The target is a DUF1292 domain-containing protein from Bacillaceae.

Target sequence: MEKVKVGEIFTLIGEDDQEQDIEVLATLTLEGNDYAAVAFADDVREQSQEDMDIFFLKVDSEGDLTGIDDDNEFAKVSTAFSENMG

Starting nanobody, numbered sequentially along the chain: EVQLVESGGGLVQPGGSLRLSCAASGFTSSTGLMGWFRQAPGQEREFVAWIYSFDGRPYYSDSAKGRFTISRDNAKNTVYLQMNSLKPEDTGVYFCAKPHYSISTGELYTSWGQGTQVTVSS

Predicted starting complex, target first:
Amino acid sequence: MEKVKVGEIFTLIGEDDQEQDIEVLATLTLEGNDYAAVAFADDVREQSQEDMDIFFLKVDSEGDLTGIDDDNEFAKVSTAFSENMG
Amino acid sequence: EVQLVESGGGLVQPGGSLRLSCAASGFTSSTGLMGWFRQAPGQEREFVAWIYSFDGRPYYSDSAKGRFTISRDNAKNTVYLQMNSLKPEDTGVYFCAKPHYSISTGELYTSWGQGTQVTVSS
């Protein structure tokens, strides 16, 4: 299966080619596309904070995580994840 | 417990500028997503801008593009919204927002500030 799963680790390449590991915390399907809420793996592992910083990414056709390029798409995704608040 | 404190609101004339700040606390560093929403009286809160701390990539609403600039200072866990060419339609309460995940509950949660008033009036 090529789908992104909760708990899966990916590596992001940031500014100046710095690598950062991320862990998938939640997934969401919106309008036929798959998205993930992720956190830095170090934050998850340390568990020094009860609340972790998260990012919203898109699952591409190959099962990799990529940035959401369209501003309106990002707004819809971020709102949808936020509405799942407990 | 994440806390967000907005500042920088005020009264300005059309065409004026304001710079909003949002300081985050309750994290050792702000590395994720932070942004701004606004709410005019009698309306729902609407998206203005997001920025990733990780790579500095911004996202803007159509109404914000070309006039507003979101930026960050990761050392201070602070995000800024530079608002130029302000119009009466920009009047509202501007809220800082930070999505995050609670390990103890397993739920996504968005922290909101209390808001800062921006009034654009001649």
């Amino acid at each position: 299966m090529e789908k992104v799963k909760v708990g899966e680790i990916f590596t992001l390449i940031g500014e100046d080619d710095q690598e950062q590991d991320i862990e998938v915390l939640a997934t969401l399907t919106l309008e036929g596309n798959d998205y993930a809420a992720v956190a830095f793996a170090d934050d998850v592992r340390e568990q020094s904070q009860e609340d972790m910083d998260i990012f919203f990414l898109k699952v591409d056709s190959e099962g990799d995580l990529t940035g959401i390029d369209d501003d309106n798409e990002f707004a819809k995704v971020s709102t949808a994840f936020s509405e799942n608040m407990g | 417990e994440v806390q967000l404190v907005e500042s920088g609101g005020g009264l300005v004339q059309p065409g004026g500028s304001l710079r909003l700040s949002c300081a985050a606390s309750g994290f050792t560093s702000s590395t994720g997503l932070m942004g701004w929403f606004r709410q005019a009286p009698g309306q729902e809160r609407e998206f203005v801008a997001w920025i990733y701390s990780f790579d500095g990539r911004p996202y803007y609403s159509d109404s914000a593009k070309g006039r507003f600039t979101i930026s960050r200072d990761n050392a201070k866990n602070t995000v800024y919204l530079q608002m130029n060419s302000l119009k009466p339609e920009d009047t509202g309460v501007y809220f800082c927002a930070k999505p995050h995940y609670s390990i103890s509950t397993g739920e996504l949660y968005t922290s909101w500030g209390q808001g800062t008033q921006v009034t654009v009036s001649s």

Every structure and outcome here is computed by prediction, and nothing is measured in a lab.

Problem: Is the S30R, W50V variant predicted to bind less well than the starting design, which serves as the first reference?

Solution: No, about as well, so the reference stays. Where Ser30 only grazes target Asp53, Arg30 lies against target Phe40 and forms salt bridges with Asp42 and Asp43. Val50 still touches target Phe74 but lacks the tryptophan's packing and hydrogen bond with Ser78. Gain and loss may cancel.

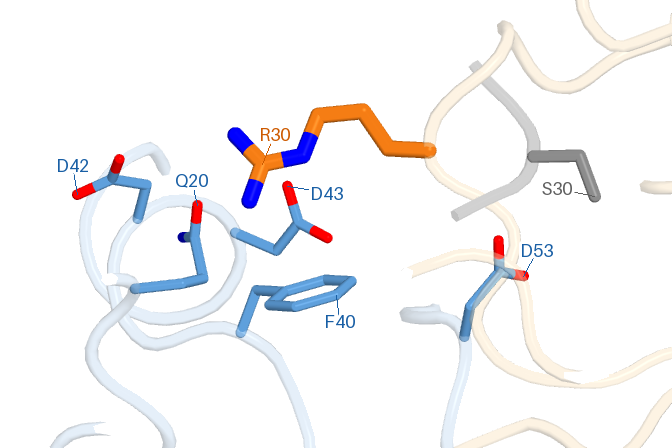
S30R near target Phe40, Asp42 and Asp43, with the old side chain gray, the new one orange and target residues blue. The close-ups each come from a single predicted structure, whose polar contacts are dashed; the description keeps to bonds found in a majority of the models.

Problem: Do G26S and G56Y make the modelled binder stick better?

Solution: No, predicted binding stays roughly where it is, and neither is kept. Gly26 only skims target Gly-free loop residue Gln49, and neither Ser26 nor either residue at binder position 56 makes a lasting contact.

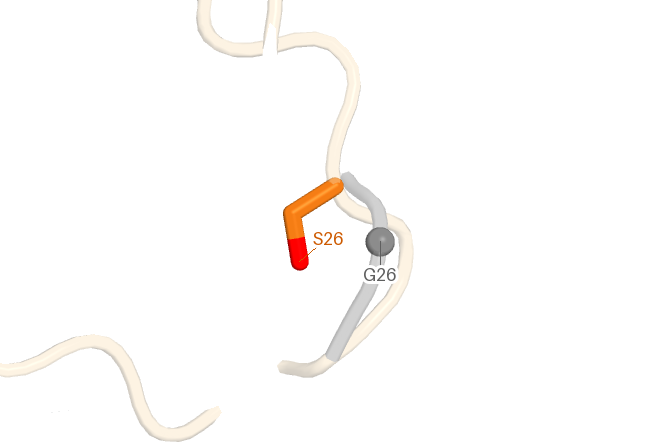
G26S, with no target residue close enough to draw.

Problem: Is the I103K, L108I variant predicted to bind more tightly than the reference?

Solution: Yes, and it becomes the reference. Ile103 rests against target Gln47 and Met52. Lys103 keeps the Met52 contact and a backbone bond to Glu50, while adding hydrogen bonds to the target backbone at Asp43, Val44, Glu46 and Gln49. Its amine probably suits the carbonyl oxygens of this acidic stretch. Ile108 retains the leucine's contacts with target Ile54 and Phe81 but loses Ala37. Neither replacement is tested alone.

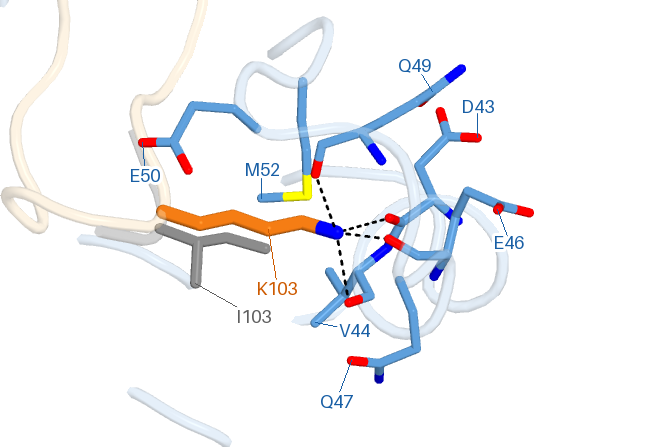
I103K among target Asp43, Val44, Glu46, Gln49, Glu50 and Met52.

Problem: Do S29N, Y59D and S104A make the predicted association less stable?

Solution: Yes, and they are dropped. Tyr59 hydrogen-bonds to the backbone of target Ile68 and lies against Asp71 and Phe74. Asp59 meets only target Asp69, where like charges may repel. Ala104 loses the serine's hydrogen bonds to target Glu50, and a new bond from Asn29 to target Asp43 apparently cannot compensate.

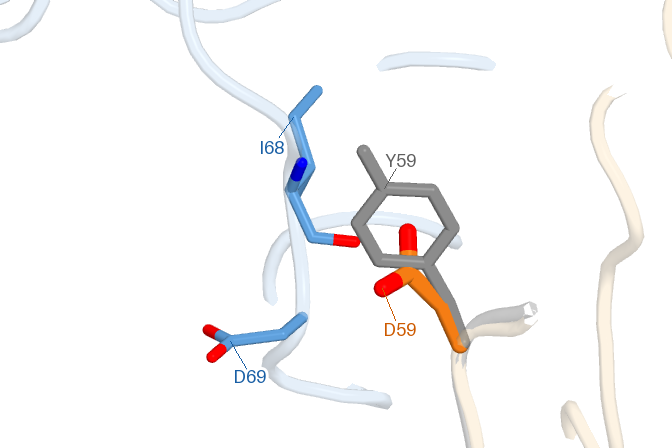
Y59D beside target Ile68 and Asp69, with the old binder laid onto the new pose.

Problem: Should I expect S30Y, K103S and I108H to leave binding intact, or change it?

Solution: Expect a large change for the worse, so the reference stays. The variant cannot be placed reliably on the target, leaving its contacts unknown. Serine is probably too short for Lys103's hydrogen bonds, and polar His108 may fit poorly against target Ile54 and Phe81. Tyr30 could also contribute.

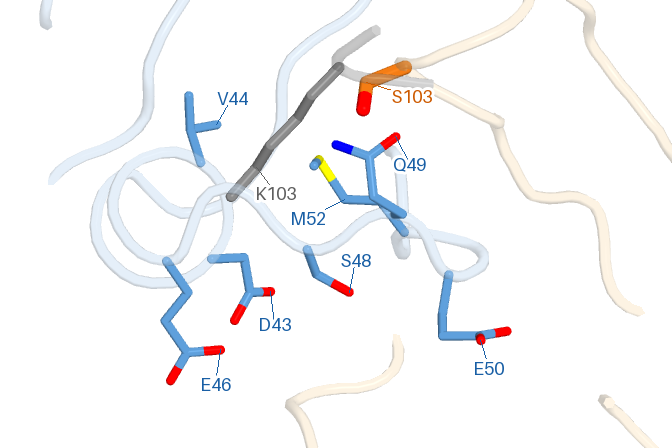
K103S with target Asp43, Val44, Glu46, Gln49 and Glu50.

Problem: Would the R57K, P58R variant be predicted to bind less well than the reference?

Solution: No, about as well, and it is set aside. Lys57 loses the arginine's hydrogen bond to the backbone of target Asp69, suggesting that bond is dispensable. Binder position 58 only brushes target Asp71 with either side chain.

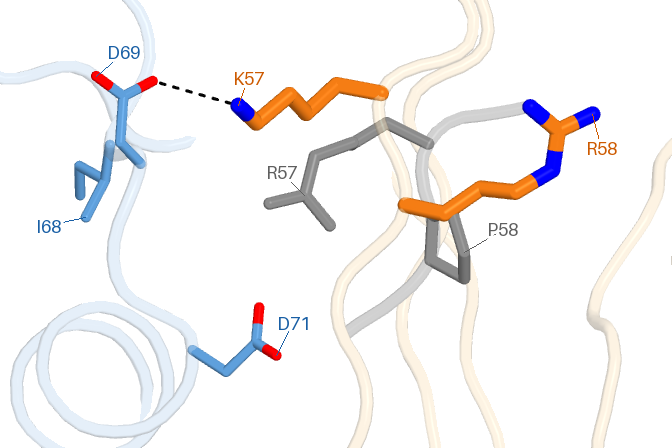
R57K and P58R near target Ile68, Asp69 and Asp71.

Problem: In your view, do T31V and S102L improve predicted binding?

Solution: No, it stays about level, and neither is carried forward. Val31 loses a backbone hydrogen bond to target Asp53, and Leu102 loses the serine's bond to target Glu50. Such bonds may be worth little where water can substitute.

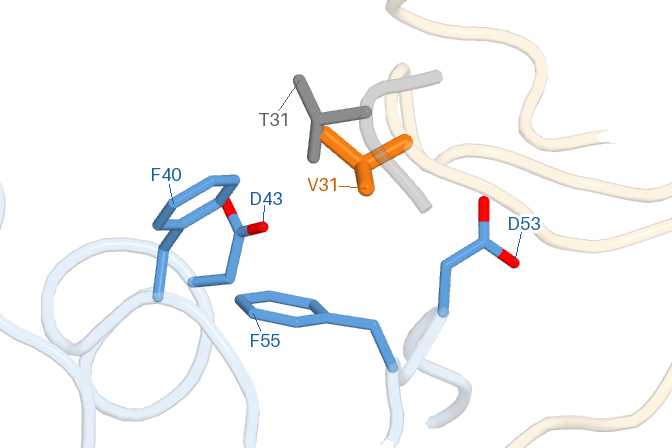
T31V near target Phe40, Asp43, Asp53 and Phe55.

Problem: Is the F54L, Y101L, K103I variant expected to bind more tightly than the reference?

Solution: No, far less tightly, and it is discarded. No trustworthy arrangement of the complex emerges. In the reference, Phe54 touches target Phe40 and Phe55, Tyr101 touches target Leu25 and Met52, and Lys103 donates side-chain hydrogen bonds that isoleucine cannot. Disturbing all three sites may be too much, but this round cannot divide the blame.

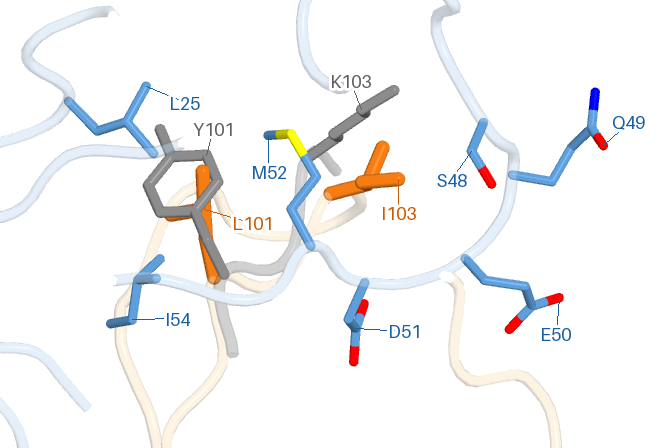
K103I and Y101L with target Leu25, Glu50, Met52 and Ile54.

Problem: Do L33V, Y59M and P99Y destabilize the modelled complex?

Solution: Yes, predicted stability falls, and the reference stays. Val33 trades the leucine's contacts with target Phe56 and Phe74 for Phe55. Met59 lies along target Asp69 to Asp71, without the tyrosine's Ile68 bond or Phe74 contact. Tyr99 reaches target Phe56 and Phe74 and bonds to Ser78, while binder Trp50 loses its own Ser78 bond. The losses seem to outweigh the added packing.

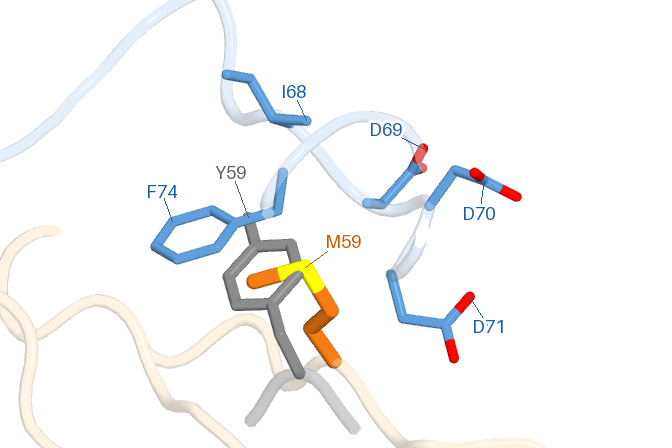
Y59M beside target Ile68, Asp69, Asp70, Asp71 and Phe74.

Problem: Should I expect F54L, P99L and H100F to preserve binding, or alter it?

Solution: Expect a large change for the better, making this the reference. Pro99 touches target Ile54, whereas Leu99 meets Phe56. Phe100 stays against target Asp51 without the histidine's hydrogen bond, and Leu54 largely withdraws from target Phe40 and Phe55. Binder Tyr101 gains contact with target Ile54, and binder Tyr109 with Asp51. Better nonpolar packing of the binder's CDR3 loop is plausible, although no single replacement can take the credit.

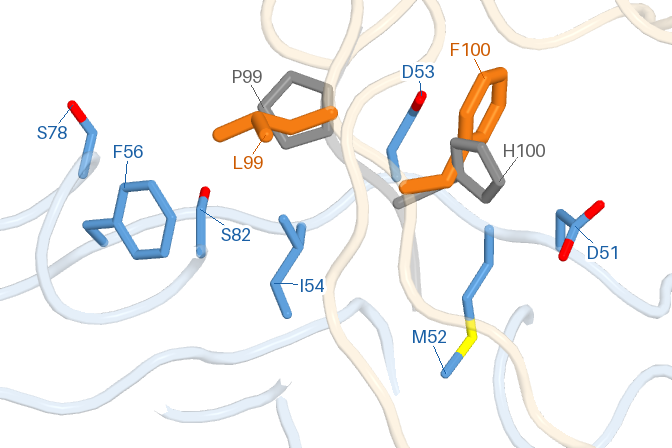
H100F and P99L with target Asp51, Ile54 and Phe56.

Problem: Would the F100N, Y109S variant be expected to bind less well than the reference?

Solution: Yes, and it is dropped. Phe100 and Tyr109 both lean on target Asp51, and the tyrosine also hydrogen-bonds to it. Asn100 merely grazes target Met52, and Ser109 has no lasting contact. These small polar side chains probably lack the reach of the rings.

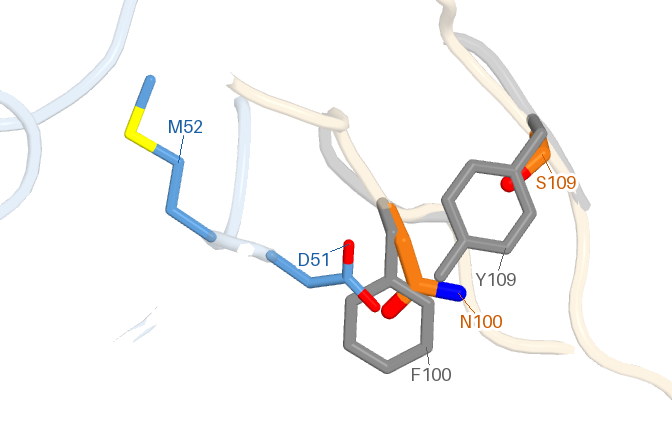
F100N and Y109S near target Asp51 and Met52.

Problem: Do S104A and Y109F help the modelled binder stick to its target?

Solution: No, predicted binding hardly moves, and the reference stays. Ser104 and Ala104 both just skim target Glu50. Phe109 loses the hydrogen bond to target Asp51 but still lies against it and also reaches Met85, suggesting that the hydroxyl is optional.

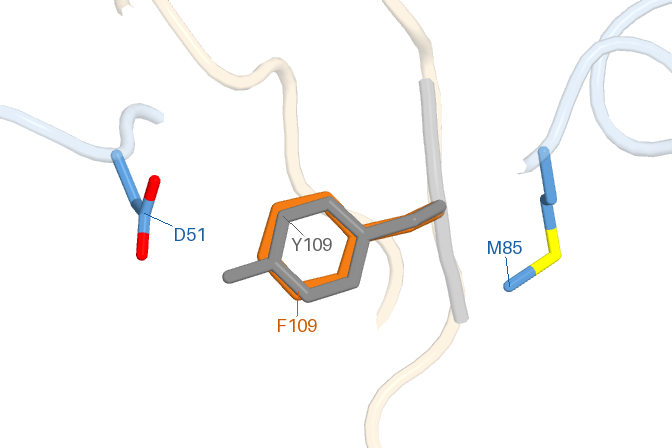
Y109F beside target Asp51 and Met85.

Problem: Is the Y101N variant predicted to bind more tightly than the reference?

Solution: No, less tightly, so Tyr101 stays. Both residues touch target Leu25, Met52 and Ile54 and pair with the Met52 backbone, but a small amide probably covers this hydrophobic patch less well than a ring. Binder Lys103 also loses its bonds to target Val44 and Gln49, though it gains one to Ser48 and binder Thr28 bonds to target Glu50.

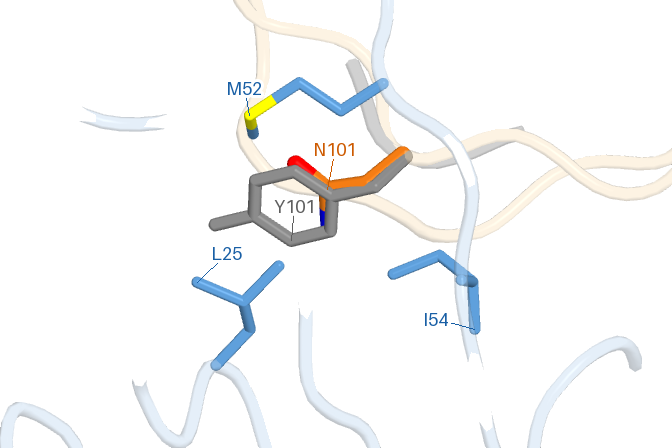
Y101N against target Leu25, Met52 and Ile54.

Problem: Does S53L make the predicted association less stable?

Solution: No, it becomes more stable, and Leu53 joins the reference. Neither serine nor leucine at this CDR2 position makes a persistent contact with the target, so the contacts do not explain the gain.

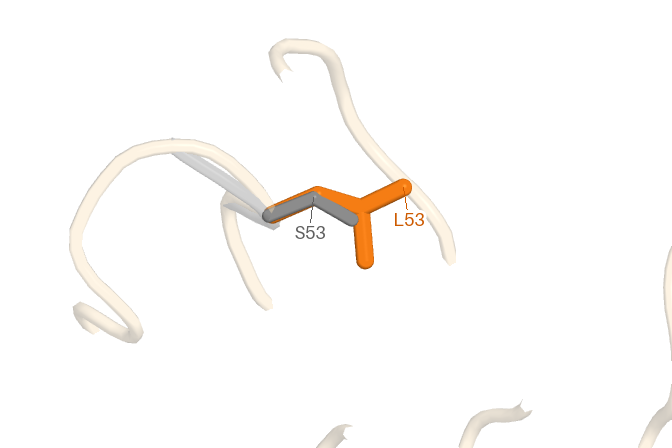
S53L, with no target residue near enough to show.

Problem: Should I expect F27Y, K103E and I108M to leave binding as it is, or change it?

Solution: Expect a change for the worse, so none is kept. Glu103 retains only the contact with target Met52. It cannot donate the lysine's side-chain hydrogen bonds, and nearby acids probably repel it. Met108 adds contacts with target Phe56, Ser82 and Met85, and Tyr27 brushes target Asp51 to Asp53, apparently without making up the difference.

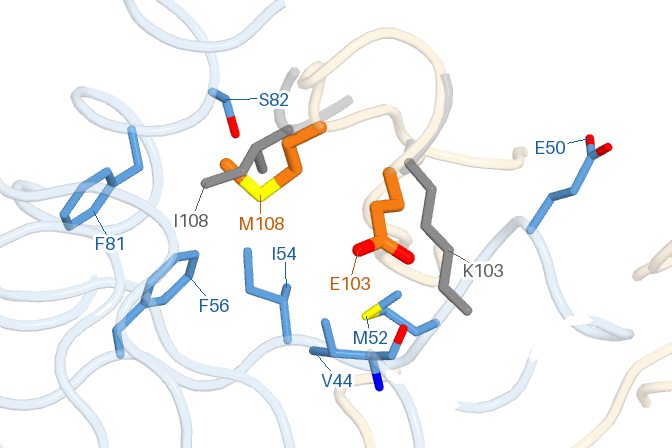
I108M and K103E with target Val44, Glu50, Met52, Ile54 and Phe81.

Problem: Is the Y59H, Y101H, I108V variant predicted to bind less well than the reference?

Solution: Yes, and the reference stays. His59 preserves the bond to target Ile68 and the contact with Phe74, and Val108 still meets target Ile54 and Phe81. His101 bonds to the backbone of target Leu25 but loses packing against Met52 and Ile54. Thinner hydrophobic coverage may be responsible, though the replacements are not separated.

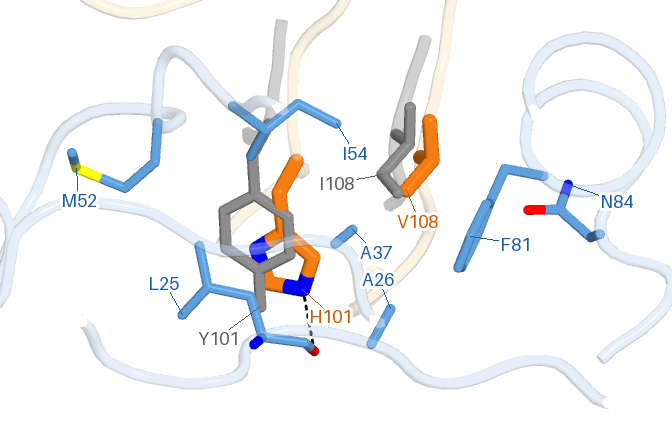
Y101H and I108V with target Leu25, Met52, Ile54 and Phe81.

The best design in the series carries S53L, F54L, P99L, H100F, I103K and L108I, and is predicted to bind far better than the start.

Final sequence: EVQLVESGGGLVQPGGSLRLSCAASGFTSSTGLMGWFRQAPGQEREFVAWIYLLDGRPYYSDSAKGRFTISRDNAKNTVYLQMNSLKPEDTGVYFCAKLFYSKSTGEIYTSWGQGTQVTVSS

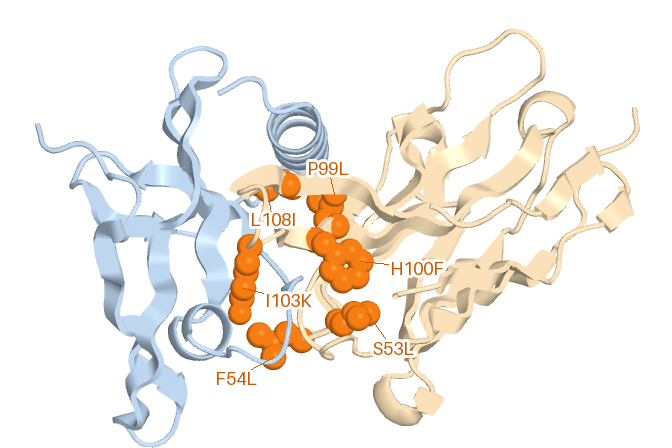
The whole final complex, with the target pale blue, the binder pale orange and side chains that differ from the start as orange spheres.

The predictions favor a binder that covers this acidic target's hydrophobic patches and hydrogen-bonds to its backbone. In CDR3, that means Tyr101 over target Leu25, Met52 and Ile54, and a long, positive Lys103 reaching the target backbone from Asp43 to Gln49. They also favor aliphatic side chains at 99 and 108, against target Phe56 and against Ile54 and Phe81 respectively, and aromatic rings at 100 and 109 beside target Asp51. Elsewhere, binder Leu33, Trp50, Tyr52 and Tyr59 gather around target Phe74, and Leu53 helps without a direct contact.

Only the preferences at binder positions 53 and 101 rest on single replacements, so the others are less certain. The predictions argue against designs with an acid at 59 or 103, or with small polar residues in place of the rings at 100, 101 and 109.